# Reshaping a minibinder against S-adenosylmethionine decarboxylase proenzyme

A glutamine projects from a helix of the Rhodobacterales S-adenosylmethionine decarboxylase proenzyme, among small nonpolar side chains and lysines. This helix and its neighbouring loops formed the site for a 66-residue minibinder. All structures and outcomes here were computed rather than measured, so every statement about binding is a prediction from a modelled interface.

Target sequence: MTQFDPQIALGQHVIADFCGADHLVDPIPAKAIFAQAAKAAGAELLEIKLHDFGDRAGFTGVALLAESHISVHTWPEHAYAAIDIFMCGDCDPMRSLDVLRAYFTPAEEKLQILSRGFVMPPVLKA

Starting binder: NRPKEIVAKLKVILAAVRAGEKEGAKRDTEELVDEFVELWNKDGDDMDIFNEVVSLYLQIAEILRQ

This is the structural model for those sequences.
Amino acid sequence: MTQFDPQIALGQHVIADFCGADHLVDPIPAKAIFAQAAKAAGAELLEIKLHDFGDRAGFTGVALLAESHISVHTWPEHAYAAIDIFMCGDCDPMRSLDVLRAYFTPAEEKLQILSRGFVMPPVLKA
Amino acid sequence: NRPKEIVAKLKVILAAVRAGEKEGAKRDTEELVDEFVELWNKDGDDMDIFNEVVSLYLQIAEILRQ
């Protein structure tokens, strides 16, 4: 098993399952929440793109960051949100997760935290 | 202070929708939130104002759903 050292990785990827969550229907407050989530992590927000499925079916969205992204997809009928936070550099994605947790108020959550971006030595040309 | 002006405008909209004046309220509220997000991203740091904007939006949206 390869031991992974986060200090040598390009980024961290937080995958969160928010179960028993709230605020899953209206995408507009989520715009403010994405901006704060990025700021809390020390990331630079470039663009937010949200899609409202209508008829209280939920929304999906992504915040594009200089350091990578934050995404959410909601299923109000299951009280569930799928959260994806990937950040490189000196950002702290756990601070973004704190902001999202405070807004979506999940009753339970599962987290997977992955270090990504194994840097290979340059390939020498023959 | 433009963030405080946005809060004041949202309070006016909330009072109007509570009184039954709902024409254009959804659009106006969404435009104010979009402006707030832009300001927040630039140099926002007052979490009391941030939380108040989100709370006002949610109250307005709830009335408009009825």
């Amino acid at each position: 098993m390869t031991q992974f050292d986060p200090q040598i990785a390009l980024g961290q990827h937080v995958i969160a399952d928010f179960c028993g969550a709230d605020h899953l229907v209206d995408p507009i407050p989520a715009k403010a929440i994405f901006a704060q989530a990025a700021k809390a992590a020390g990331a630079e927000l470039l663009e937010i793109k949200l899609h409202d499925f209508g008829d209280r079916a939920g929304f999906t969205g992504v915040a594009l960051l200089a350091e990578s992204h934050i995404s959410v997809h909601t299923w109000p009928e299951h009280a569930y949100a799928a959260i994806d936070i990937f950040m490189c550099g000196d950002c702290d994605p756990m601070r973004s997760l704190d902001v999202l947790r405070a807004y979506f108020t999940p009753a339970e959550e599962k987290l997977q935290i992955l270090s990504r971006g194994f840097v290979m030595p340059p390939v020498l040309k023959a | 202070n433009r963030p405080k002006e946005i809060v004041a405008k949202l309070k006016v909209i909330l009072a109007a929708v509570r009184a039954g004046e709902k024409e254009g309220a959804k659009r106006d509220t969404e435009e104010l939130v979009d402006e707030f997000v832009e300001l927040w991203n630039k140099d926002g740091d007052d979490m009391d104002i941030f939380n108040e904007v989100v709370s006002l939006y949610l109250q307005i949206a709830e009335i408009l759903r009825q």

Each variant was built on the best design so far, the incumbent, and compared with it. Changed residues always belong to the binder.

## Methionine in place of Ala61

Ala61, on the binder's third helix, grazed the target's Asp26. With methionine there, the variant ranked far lower and had no reliable pose. The longer side chain may have lacked room among its neighbours.

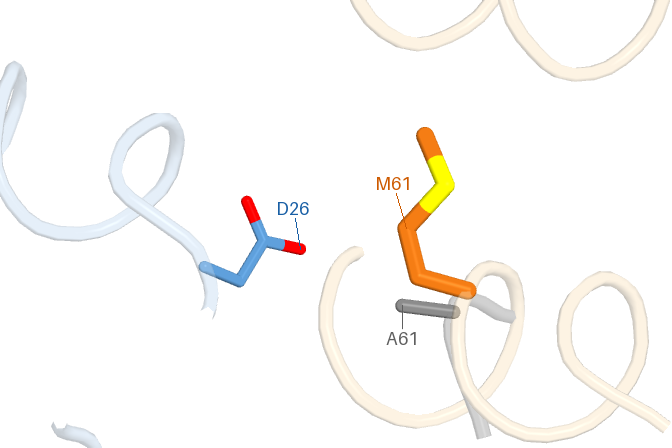
Methionine in place of Ala61 near Asp26, with the old side chain gray, the new one orange and target residues blue. The close-ups each come from a single predicted structure, whose polar contacts are dashed; only those that persist from model to model count as bonds in the text.

## Alanine in place of Arg65

Near the end of the third helix, Arg65 formed a salt bridge with the target's Asp26 but also approached the target's Arg56. Alanine ranked far higher, and this variant became the incumbent. Ala65 made no lasting contact, suggesting that repulsion between the arginines had cost more than the exposed salt bridge returned.

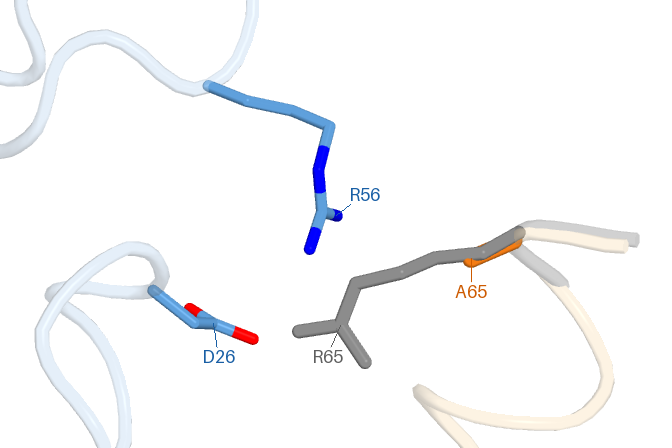
Alanine in place of Arg65, with the target's Asp26 and Arg56.

## Arginine in place of Lys42, glutamate in place of Phe50

Lys42, on the second helix, had no persistent target contact, while Phe50, on the third, lay against the target's Ala32, Ile33 and Gln36. The variant ranked far lower, with no dependable placement. Putting a charge on that largely nonpolar patch was the likelier cause, though neither change was tested alone.

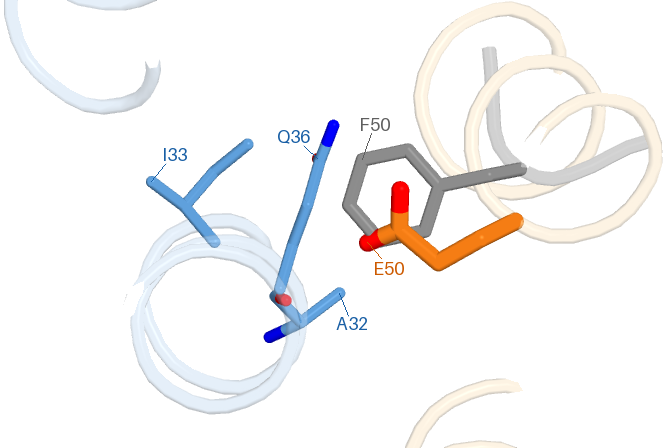
Glutamate in place of Phe50, with the target's Ala32, Ile33 and Gln36.

## Glutamine in place of Asp34, tyrosine in place of Trp40

On the second helix, Asp34 paired with the target's Lys31. Trp40 covered the target's Ala35, Gln36 and Lys39, hydrogen-bonding to Gln36 and making a backbone hydrogen bond with Lys39. Together the changes ranked far lower and left the pose uncertain. Losing the charge pair, shrinking the ring or both could have been responsible.

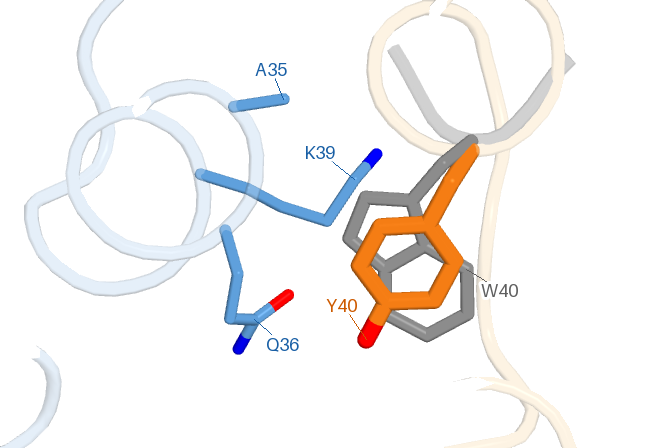
Tyrosine in place of Trp40, overlaid on the earlier pose beside the target's Ala35, Gln36 and Lys39.

## Methionine in place of Ala61, alongside Ala65

Ala61 still only brushed the target's Asp26 in the incumbent. Methionine in this background ranked far lower. It too merely brushed Asp26, so its extra length apparently bought no packing in these surroundings.

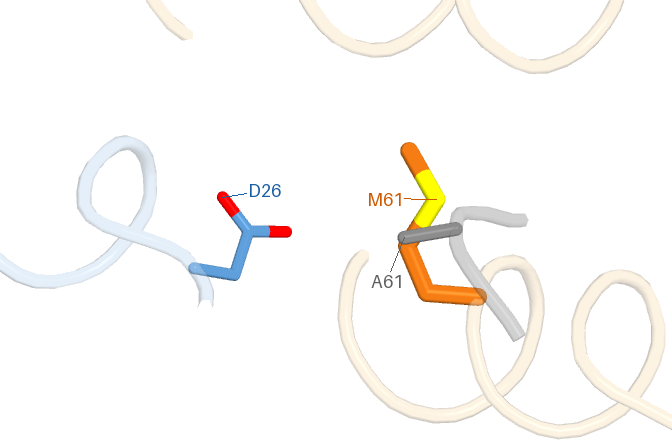
Methionine in place of Ala61, with the target's Asp26.

## Alanine in place of Val37

Val37, on the second helix, rested on the target's Lys31 and Ala32. The alanine variant ranked far lower. Ala37 kept those partners and the binder's Asp34 gained packing on Lys31, but the binder's Gly44 lost its backbone hydrogen bond to the target's Lys39. The smaller side chain may have let the helix shift.

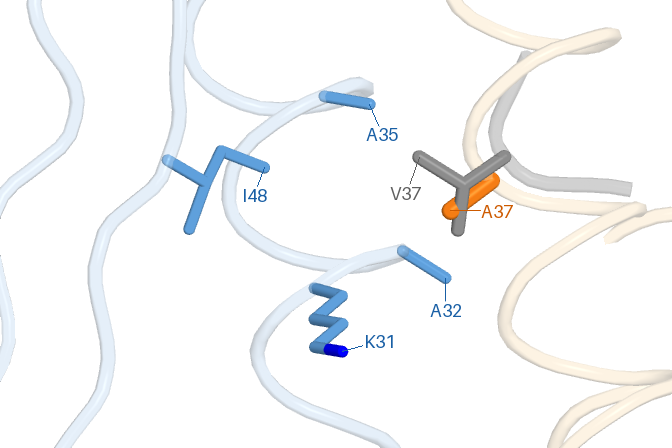
Alanine in place of Val37, with the target's Lys31, Ala32, Ala35 and Ile48.

## Tyrosine in place of Val54

From the third helix, Val54 lightly touched the target's Ala32 and Tyr103. Tyrosine ranked far lower and yielded no trustworthy pose. The ring was probably too large for the gap.

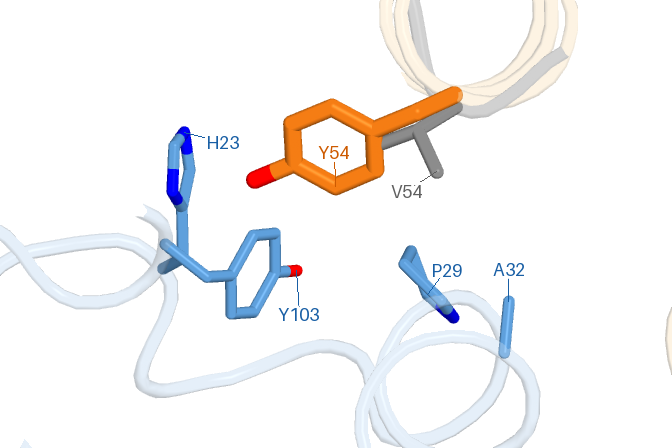
Tyrosine in place of Val54, overlaid on the earlier pose beside the target's His23, Pro29, Ala32 and Tyr103.

## Leucine in place of Val37, tryptophan in place of Phe50

Val37 met the target's Lys31 and Ala32, and Phe50 its Ala32, Ile33 and Gln36. Enlarging both gave a variant that ranked far lower, without a settled pose. Either side chain could have crowded the target helix.

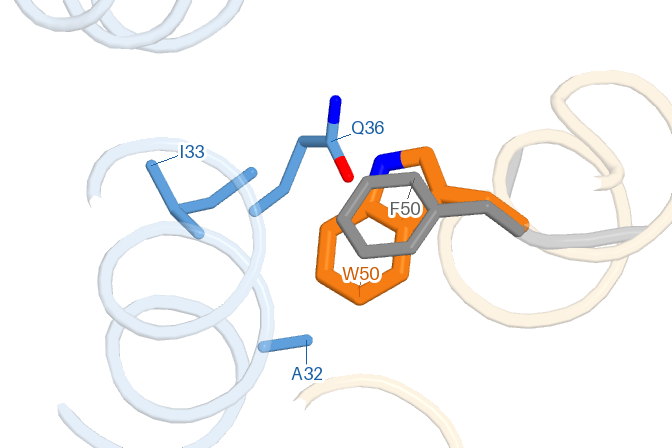
Tryptophan in place of Phe50, overlaid on the earlier pose beside the target's Ala32, Ile33 and Gln36.

## Phenylalanine in place of Trp40, alanine in place of Asp43

Trp40 spanned the target's Ala35, Gln36 and Lys39, while Asp43, in the following loop, skimmed Lys39. This pair ranked far lower and could not be placed reliably. Phenylalanine lacks the indole's hydrogen-bond donor and alanine removes a negative charge near the lysine, so either might have mattered.

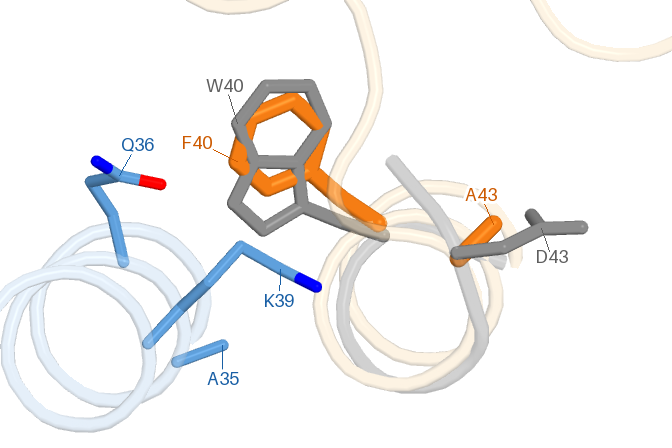
Phenylalanine in place of Trp40 and alanine in place of Asp43, overlaid on the earlier pose beside the target's Ala35, Gln36 and Lys39.

## Threonine in place of Trp40

Here Trp40, with its packing on the target helix and hydrogen bond to the target's Gln36, was changed alone. The variant ranked far lower, and its pose was unresolved. Threonine presumably could neither cover that surface nor reach the glutamine.

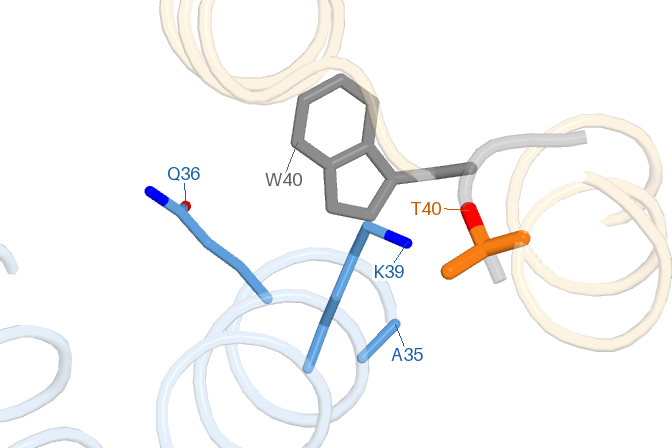
Threonine in place of Trp40, with the target's Ala35, Gln36 and Lys39.

## Tyrosine in place of Asp34

Asp34 supplied the salt bridge to the target's Lys31. Tyrosine ranked far lower, with no convincing pose. Lost charge pairing would fit both this and the earlier glutamine variant, although bulk may also have contributed.

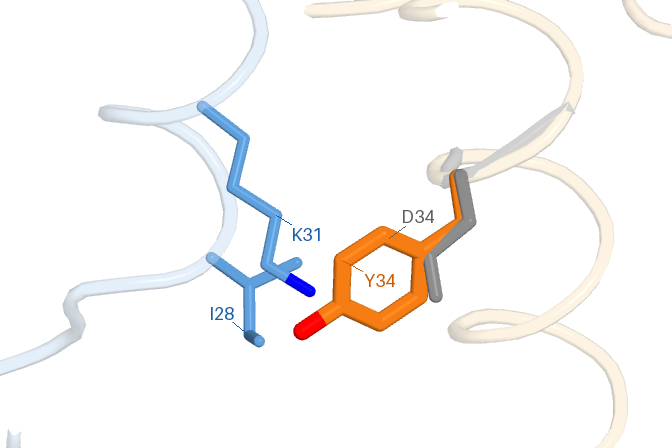
Tyrosine in place of Asp34, overlaid on the earlier pose beside the target's Ile28 and Lys31.

## Valine in place of Asn41, glutamate in place of Met47

Asn41, late in the second helix, leaned on the target's Leu45, and Met47, early in the third, on the target's Gln36. The variant ranked far lower and found no clear pose. Valine offers no side-chain hydrogen bonds and glutamate replaces nonpolar packing with charge, but their effects could not be separated.

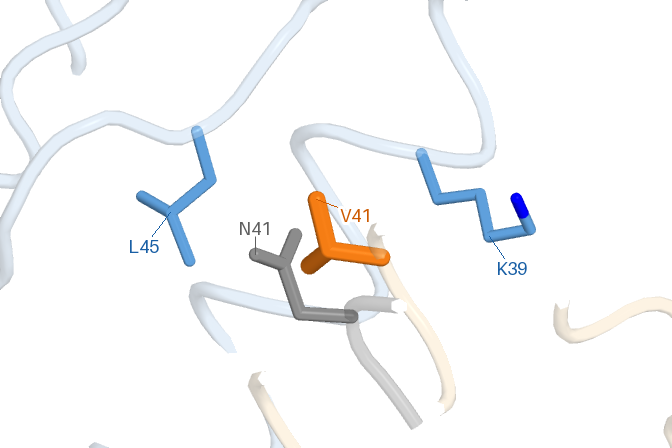
Valine in place of Asn41, with the target's Lys39 and Leu45.

## Alanine in place of Val37, methionine in place of Ala61

Val37 sat against the target's Lys31 and Ala32, and Ala61 at the fringe of the target's Asp26. The combination ranked far lower and lacked a credible pose. Each change had already lowered this incumbent's rank alone, and neither evidently compensated for the other.

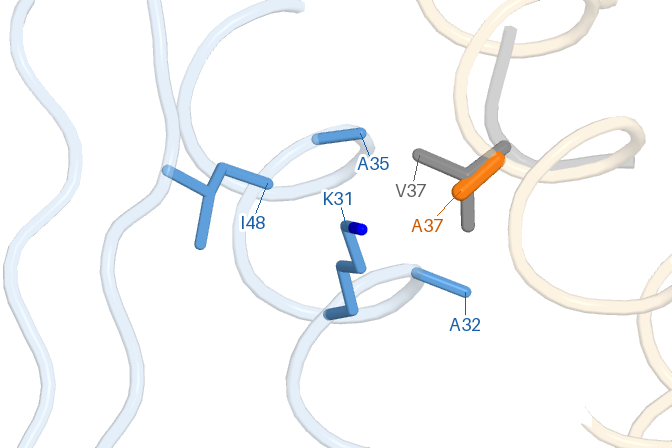
Alanine in place of Val37, with the target's Lys31, Ala32, Ala35 and Ile48.

## Valine in place of Leu58

Leu58, on the third helix, packed against His23 in a target loop. With valine, the design ranked far lower. Val58 only grazed the histidine, suggesting that leucine's reach mattered.

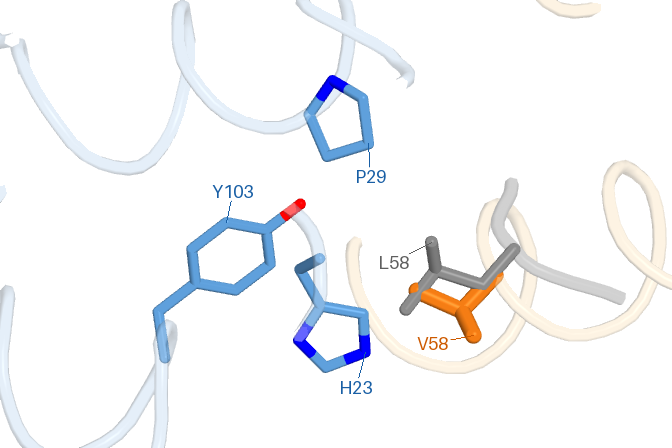
Valine in place of Leu58, with the target's His23, Pro29 and Tyr103.

## Glutamate in place of Leu58, isoleucine in place of Ala61

Leu58 bore on the target's His23, while Ala61 scarcely met the target's Asp26. These changes ranked far lower, leaving the placement in doubt. A carboxylate may have disrupted the nonpolar packing, or the branched isoleucine may have been cramped.

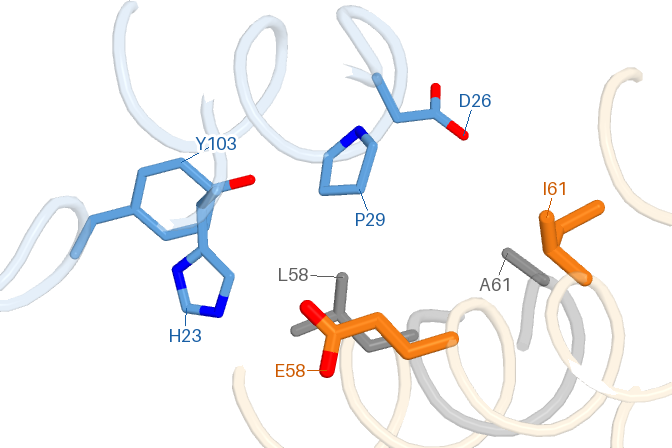
Glutamate in place of Leu58 and isoleucine in place of Ala61, with the target's His23, Asp26, Pro29 and Tyr103.

## Aspartate in place of Asn41, leucine in place of Tyr57

Asn41 touched the target's Leu45. Tyr57, on the third helix, hydrogen-bonded to the target's Asp26 and packed on Asp26, Ile28 and Pro29. The variant ranked higher and became the incumbent.

Asp41 kept Leu45 and added a backbone hydrogen bond with the target's Lys39, while Leu57 retained only Pro29. The binder's Lys26 now reached the target's Ile28, and its Val33 the target's Lys31. Val37 traded the target's Ala32 for Ala35. The binder seemed to have reseated slightly, though neither change could be credited alone.

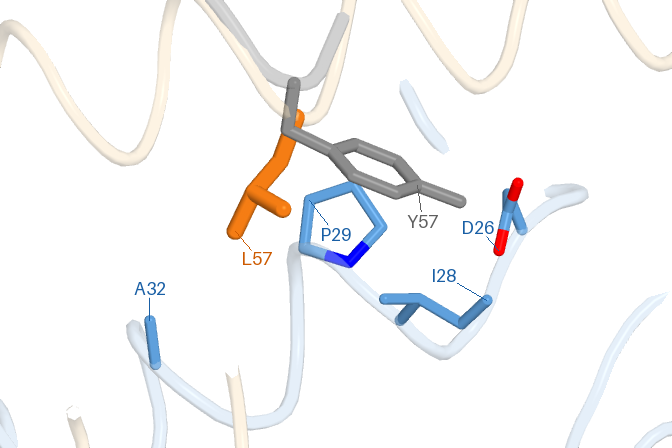
Leucine in place of Tyr57, with the target's Asp26, Ile28, Pro29 and Ala32.

## Asparagine in place of Asp41, methionine in place of Ala61

Asp41 contacted the target's Lys39 and Leu45, and Ala61 now packed on the target's Asp26. This variant ranked higher and took over as incumbent.

Asn41 packed on Leu45 and hydrogen-bonded to its backbone. Met61 spread across the target's Asp26, Ile28 and Pro29, the patch Tyr57 had covered. The earlier variant with Met61 and Ala65 differed from this one only in having Tyr57, so leucine probably freed room for the methionine. The step itself did not separate Met61 from the restored asparagine.

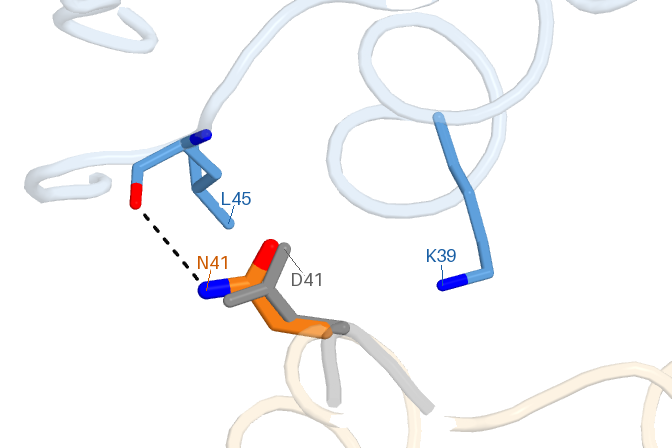
Asparagine in place of Asp41, with the target's Lys39 and Leu45.

## Isoleucine in place of Met47, phenylalanine in place of Leu57

Met47 lay against the target's Gln36, and Leu57 against its Pro29. The variant ranked far lower, so the incumbent stood. Ile47 barely reached Gln36, while Phe57 still packed on Pro29. Lost reach at 47 or renewed crowding beside Met61 could explain the drop.

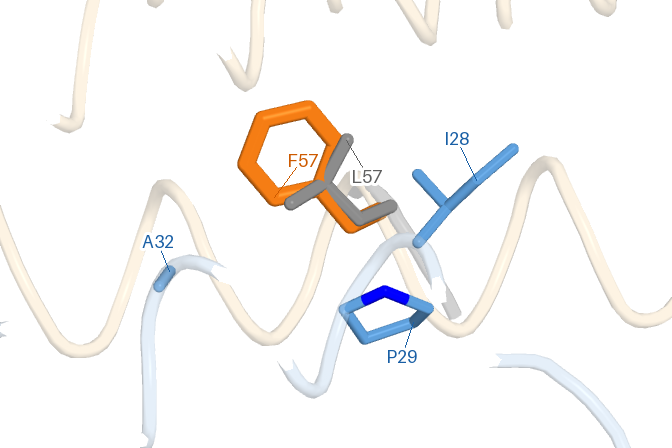
Phenylalanine in place of Leu57, with the target's Ile28, Pro29 and Ala32.

## The final design

The best design carried leucine in place of Tyr57, methionine in place of Ala61 and alanine in place of Arg65. It ranked far higher than the start, with a confidently predicted interface.

Final binder: NRPKEIVAKLKVILAAVRAGEKEGAKRDTEELVDEFVELWNKDGDDMDIFNEVVSLLLQIMEILAQ

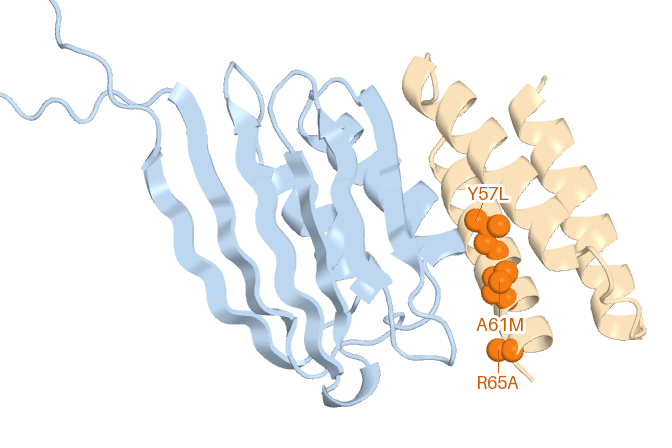
The final complex, with the target pale blue, the binder pale orange and side chains that differ from the start as orange spheres.

## What this target wants

Along the target helix, the predictions favor tryptophan at binder position 40 over Ala35, Gln36 and Lys39, a compact valine at 37, and an acidic residue at 34 facing Lys31. Phe50 and Met47 also packed on this helix, though they were changed only in pairs. Beside the target's Leu45, binder position 41 accommodated asparagine or aspartate.

Around the target's His23, Asp26, Ile28 and Pro29, the predictions favor fitted nonpolar side chains: valine at binder position 54, leucines at 57 and 58, and methionine at 61 provided 57 leaves room. They favor a small neutral residue at 65 over an arginine near the target's Arg56. They argue against shrinking 37, 40 or 58, putting a large ring at 54, or combining an aromatic 57 with Met61, and, less certainly, against adding charge to the nonpolar contacts.